# Shaping a minibinder against Toxin Y4kP

The binder covers a surface of Toxin Y4kP from Thalassospira made of a strand near the N-terminus and the helical stretches that follow, where nonpolar side chains lie among charged ones.

Target sequence: MKIEWHPQAVIELRDIVDYIDHRNRVAAKATYQLISGCVSQLAIHPFMGRDGRVKNTRELIIGGTPYLIAYQIDGSVITVLAVMHAARRWPDDLPV

The 63-residue minibinder meets this surface mainly with its first and third helices.

Starting sequence: QIDFSEALELVEKLKDDYDKFGGDIKKASKAIIKFLKSKGASDKEIAKFADIILFFVYLLSDD

This is the structural model for those sequences.
């Protein structure tokens, strides 16, 4: 399946990784690679996430981190909608 | 809407190329701007997302 990233998710990924980078660049690089790797796995296993809080979305918890990926499956395309801290409130404006 | 999957692939390509030669932020910045222009990005989109993409290139580089 094809992976697409919503601009909001790209901004959120940068913000998360930038936050970690201020404290530990090695950890920031590892977190980026782990999130990117999880997104790549969605192309192989689109349903590995759980049903999301927002209708017609799914959520994948990124193991070893407090972050999750919110995504949507539409035909042969997976769209990464958001990258966020799992304990935080959902953003009101998921781009669905 | 810009296809940021292609932008992230550019990040990995630029990181590989520039690690071998010590990195060149000016060349990376120019390549990123040229890519975004080719995808029809506005001047505002270029300013915003070029910085994000360059951050990831920098993050992945050896320094």
């Amino acid at each position: 399946m094809k992976i697409e990233w919503h601009p909001q998710a790209v901004i959120e990924l940068r913000d998360i990784v930038d936050y970690i980078d201020h404290r530990n660049r090695v950890a920031a690089k590892a977190t980026y690679q782990l999130i990117s790797g999880c997104v790549s796995q969605l192309a192989i296993h689109p349903f590995m996430g759980r049903d999301g809080r927002v209708k017609n979305t799914r959520e994948l918890i990124i193991g070893g981190t407090p972050y999750l990926i919110a995504y949507q499956i539409d035909g042969s395309v997976i769209t990464v909608l958001a990258v966020m801290h799992a304990a935080r409130r959902w953003p009101d404006d998921l781009p669905v | 809407q810009i296809d940021f999957s292609e932008a992230l692939e550019l990040v990995e390509k630029l990181k590989d190329d520039y690690d071998k030669f010590g990195g060149d932020i000016k060349k990376a910045s120019k390549a990123i701007i040229k890519f975004l222009k080719s995808k029809g990005a506005s001047d505002k989109e270029i300013a915003k997302f070029a910085d994000i993409i360059l951050f990831f290139v920098y993050l992945l580089s050896d320094d």

All structures and binding effects described here come from computational prediction, not from experiments. Each round alters the parent sequence, meaning the best design so far.

## Round 1: F4Y

Problem: What does F4Y, adding a hydroxyl in helix 1, do?

Solution: Predicted binding is essentially unchanged, so the parent sequence stays. Binder Phe4 rests against target Pro7 and Val10, while tyrosine keeps only Pro7, at no evident cost.

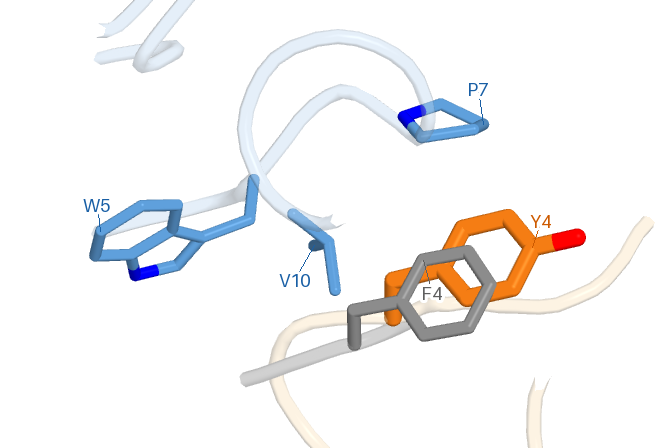
F4Y, with the old side chain gray, the new one orange, and target Trp5, Pro7 and Val10 blue. In every panel, a dashed line is a polar contact in that particular model; the description keeps to bonds found in a majority of the models.

## Round 2: L60Y

Problem: How does L60Y fare at the end of helix 3?

Solution: It is predicted to impair binding and is dropped. Binder Leu60 lies against target Tyr32 and Gln33 and forms a backbone hydrogen bond with Lys29. The variant cannot be placed reliably, perhaps because the ring is too bulky.

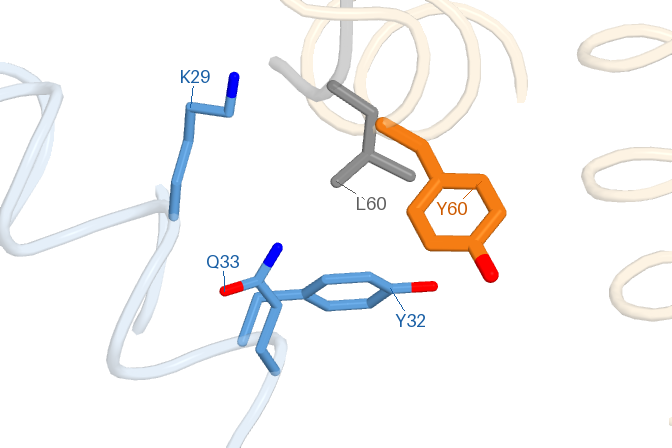
L60Y beside target Lys29, Tyr32 and Gln33.

## Round 3: F55Y and D62S

Problem: What follows from F55Y in helix 3 and D62S in the tail?

Solution: The pair is expected to enhance affinity, and both carry forward. Binder Tyr55 retains the ring's contacts with target Arg14, Val17 and Asp18 and adds a hydrogen bond to Asp21. Binder Ser62 makes a backbone hydrogen bond with target Lys29, which aspartate only grazes. Either change could be responsible.

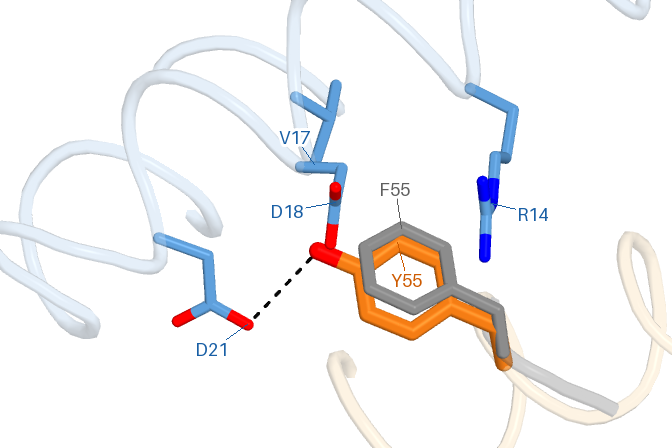
F55Y among target Arg14, Val17, Asp18 and Asp21.

## Round 4: S5Y and L59D

Problem: What happens with S5Y in helix 1 and L59D in helix 3?

Solution: The variant is far inferior by the score and is discarded, with no dependable bound arrangement. In the parent sequence, Ser5 hydrogen-bonds to the backbone of target Ile3, and Leu59 nestles among target Arg25, Ala28, Lys29 and Tyr32. Burying a charge there is probably costly, though the tyrosine may also interfere.

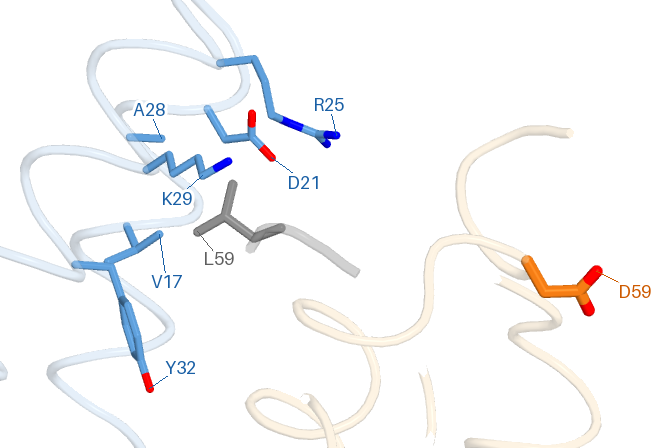
L59D overlaid on the earlier design's pose, near target Arg25, Ala28, Lys29 and Tyr32.

## Round 5: D3Y, Y55F and F56R

Problem: How do D3Y in the opening loop and Y55F and F56R in helix 3 combine?

Solution: They are predicted to impair binding severely, and none is kept. No trustworthy pose emerges. The changes remove the groups that form a salt bridge with target Lys2 and a hydrogen bond with target Asp21. They also replace the ring lying against target Leu13, Arg14 and Tyr32 with a positive charge, which Arg14 may repel.

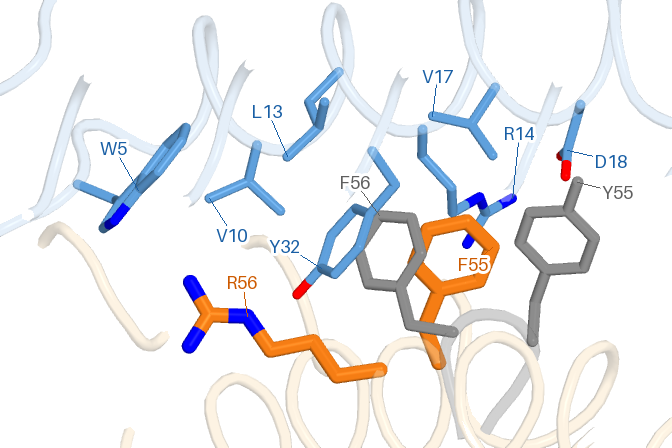
Y55F and F56R with target Leu13, Arg14, Val17, Asp18 and Tyr32.

## Round 6: L8F

Problem: What comes of L8F, a larger side chain in helix 1?

Solution: This change is predicted to improve binding and joins the parent sequence. Binder Leu8 touches target Trp5, whereas Phe8 also reaches target Leu13 and Tyr32. The ring appears to fill this nonpolar patch more completely.

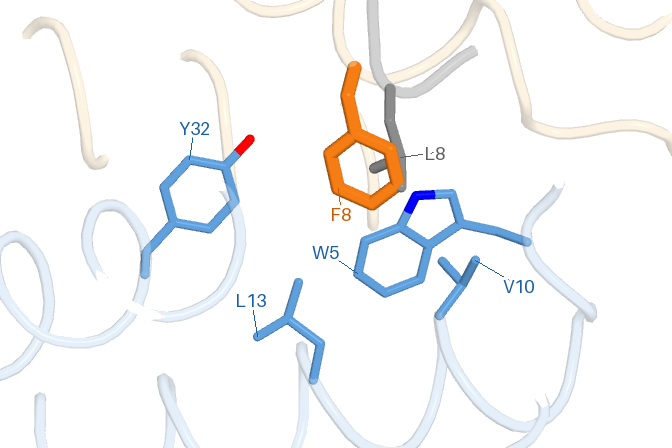
L8F with target Trp5, Val10, Leu13 and Tyr32.

## Round 7: F4V and F49Y

Problem: What is the effect of F4V in helix 1 with F49Y in helix 3?

Solution: Together they are expected to reduce affinity sharply, so both phenylalanines stay. Binder Val4 loses target Pro7, and binder Tyr49 loses target Ile11. A shorter side chain and a more polar one plausibly cover this greasy stretch less well, but their effects cannot be separated.

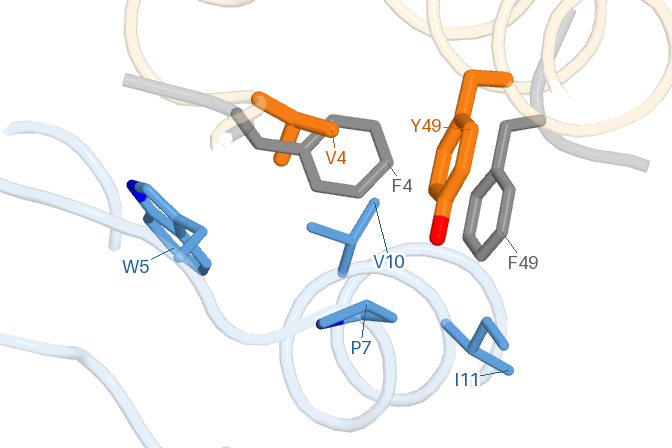
F4V and F49Y around target Trp5, Pro7, Val10 and Ile11.

## Round 8: F8L and Y55F

Problem: What if F8L and Y55F restore two starting residues?

Solution: The reversal is inferior by the score and is set aside. Binder Leu8 gives up target Leu13 and Tyr32, and binder Phe55 cannot hydrogen-bond to target Asp21. This agrees with round 6 without isolating the hydroxyl's worth.

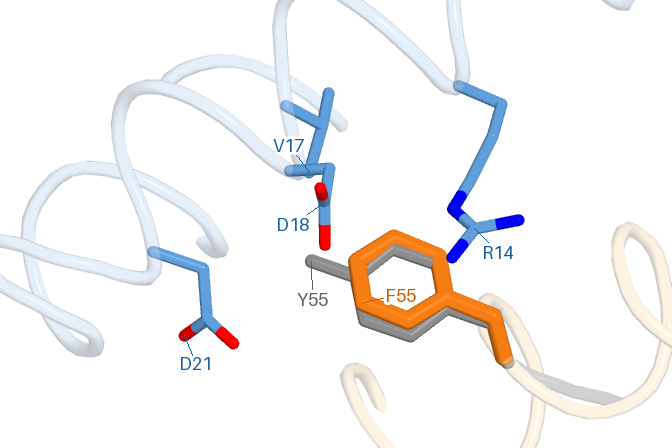
Y55F beside target Arg14, Val17, Asp18 and Asp21.

## Round 9: S5T

Problem: Does S5T, adding a methyl in helix 1, matter?

Solution: It is superior by the score and is retained. Binder Ser5 now leans on target Glu4, while threonine recovers the hydrogen bond to the backbone of target Ile3. Branching may help orient the hydroxyl, offsetting the lost salt bridge between binder Asp3 and target Lys2.

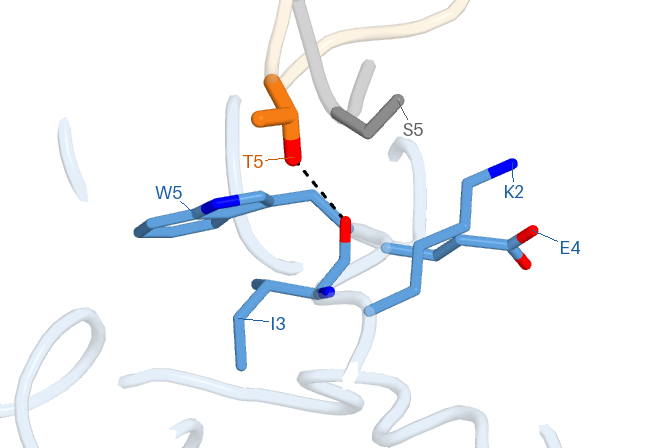
S5T along target Lys2, Ile3, Glu4 and Trp5.

## Round 10: D17E, F21D and D63N

Problem: What do D17E and F21D in helix 1 do alongside the terminal D63N?

Solution: The trio is expected to enhance affinity and carries forward. Binder positions 17 and 21 have no lasting target contact before or after. Binder position 63 trades a salt bridge with target Lys29 for a glancing touch on Arg25. These contacts do not explain the gain.

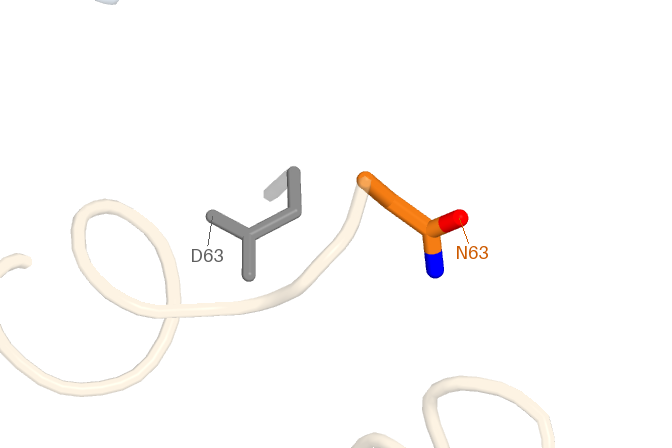
D63N, with the old binder overlaid on the new pose and no target residue near enough to draw.

## Round 11: K34D

Problem: How does K34D, a charge reversal in helix 2, fare?

Solution: It is about level by the score and is not adopted. Neither side chain steadily engages the target.

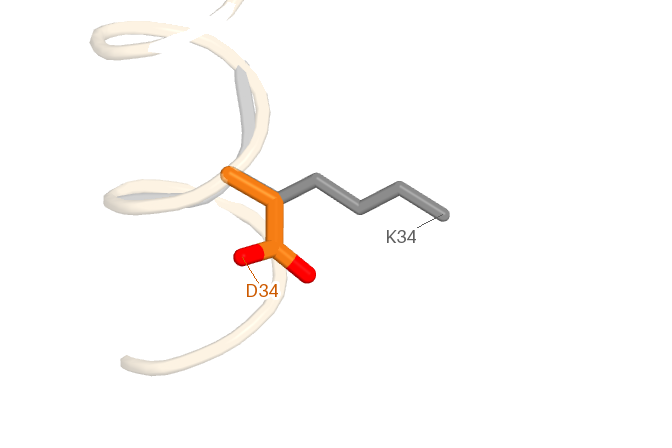
K34D, with no target residue within drawing range.

## Round 12: S61W

Problem: What does S61W, a large ring in the tail, bring?

Solution: It is predicted to impair binding, so serine stays. Binder Ser61 brushes target Lys29, while tryptophan finds no stable partner. Neighbouring contacts shift both ways, and the lost hydrogen bond between binder Tyr58 and target Arg25 may contribute.

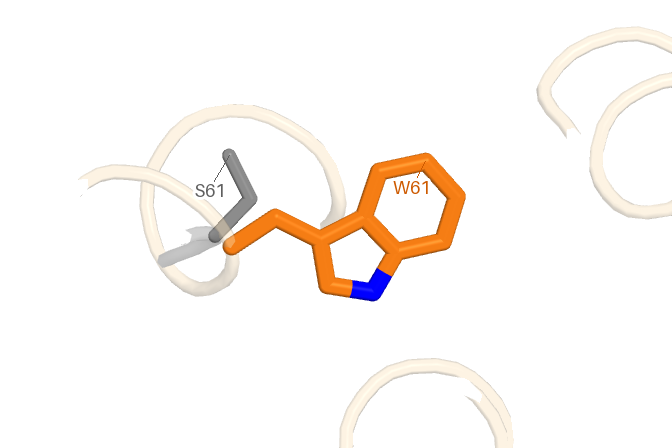
S61W, with no target residue close enough to show.

## Round 13: F4Y

Problem: How does F4Y behave in the present parent sequence?

Solution: This time it is expected to reduce affinity and is rejected. Both rings touch target Trp5, Pro7 and Val10, so the contacts explain neither the decline nor the contrast with round 1.

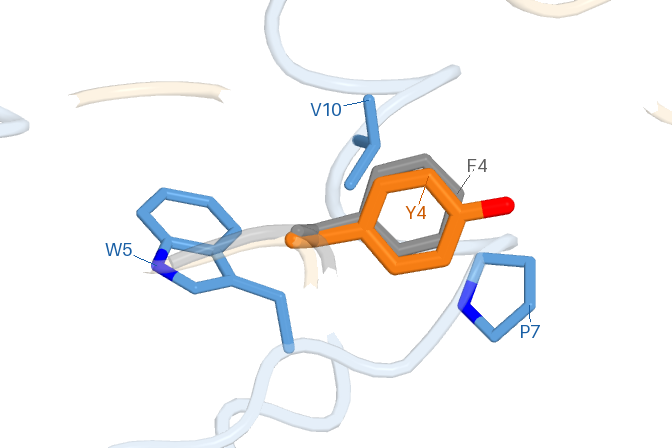
F4Y against target Trp5, Pro7 and Val10.

## Round 14: I52W

Problem: What results from I52W, midway along helix 3?

Solution: The design is far inferior by the score, and isoleucine remains. Binder Ile52 sits against target Ile11 and Arg14. Tryptophan keeps Arg14 and hydrogen-bonds to the backbone of target Val10, but binder Phe8 loses that valine and binder Phe49 loses target Pro7 and Ile11. Its bulk seems to displace its neighbours.

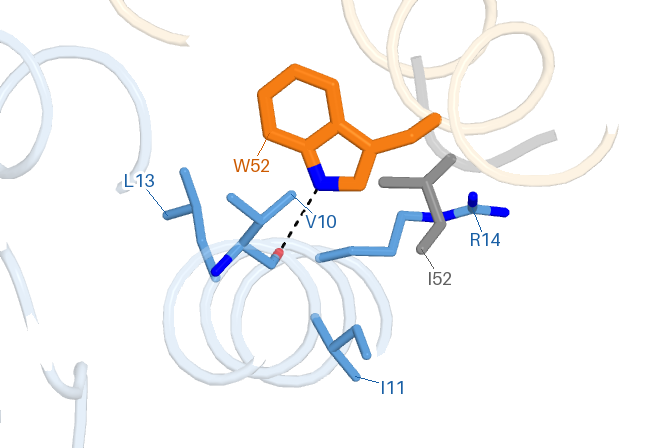
I52W among target Val10, Ile11, Leu13 and Arg14.

## Round 15: K48L

Problem: What happens when K48L removes a charge from helix 3?

Solution: Expected affinity holds about steady, and the parent sequence stands. Both side chains contact target Ile11, suggesting that lysine's hydrocarbon stem serves as well as leucine.

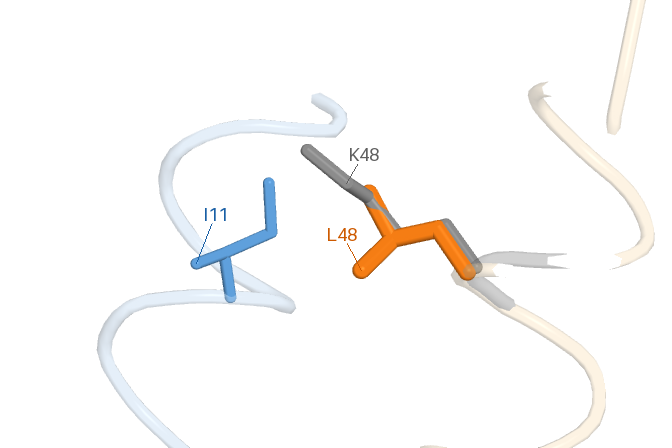
K48L next to target Ile11.

## Round 16: F4Y and K34D

Problem: How do F4Y and K34D perform together?

Solution: They are predicted to impair binding, and neither is kept. Binder Tyr4 holds target Pro7 and Val10 but loses Trp5, while binder Asp34 has no persistent contact. Rounds 11 and 13 point to tyrosine as the likelier cause.

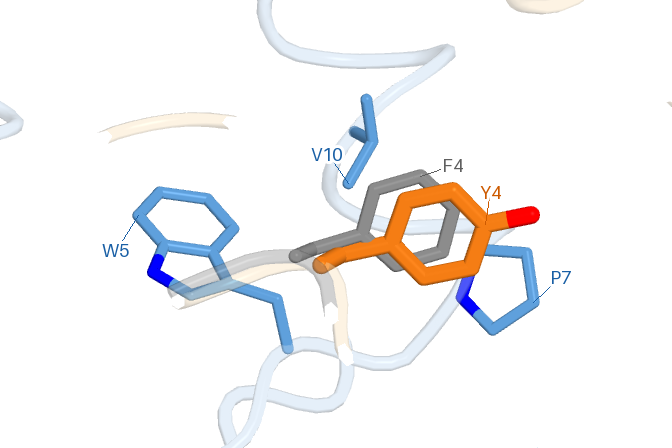
F4Y near target Trp5, Pro7 and Val10.

## The resulting design

The best design comes from round 10 and carries S5T, L8F, D17E, F21D, F55Y, D62S and D63N. It is far superior to the start by the score, with a confidently predicted interface.

Final sequence: QIDFTEAFELVEKLKDEYDKDGGDIKKASKAIIKFLKSKGASDKEIAKFADIILYFVYLLSSN

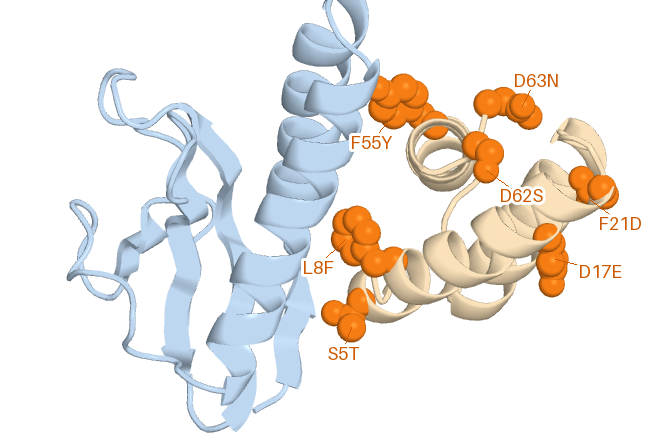
The final complex, with the target pale blue, the binder pale orange and side chains that differ from the start as orange spheres.

## What this target wants

The predictions favor a nonpolar core on the binder: phenylalanines at 4, 8, 49 and 56, with Ile52, Leu59 and Leu60, covering target Trp5, Pro7, Val10, Ile11, Leu13, Val17 and Tyr32. Around it, the favored design offers hydrogen bonds from Thr5, Tyr55 and Tyr58 to the target's Ile3 backbone, Asp21 and Arg25, respectively. Only Phe8 and Thr5 show predicted gains as single changes.

The predictions disfavor large rings at binder positions 52, 60 and 61, and tyrosine at 4 is neutral at best. Charges at 56 or 59, and valine at 4 paired with tyrosine at 49, also look best avoided, though that evidence comes only from combined changes.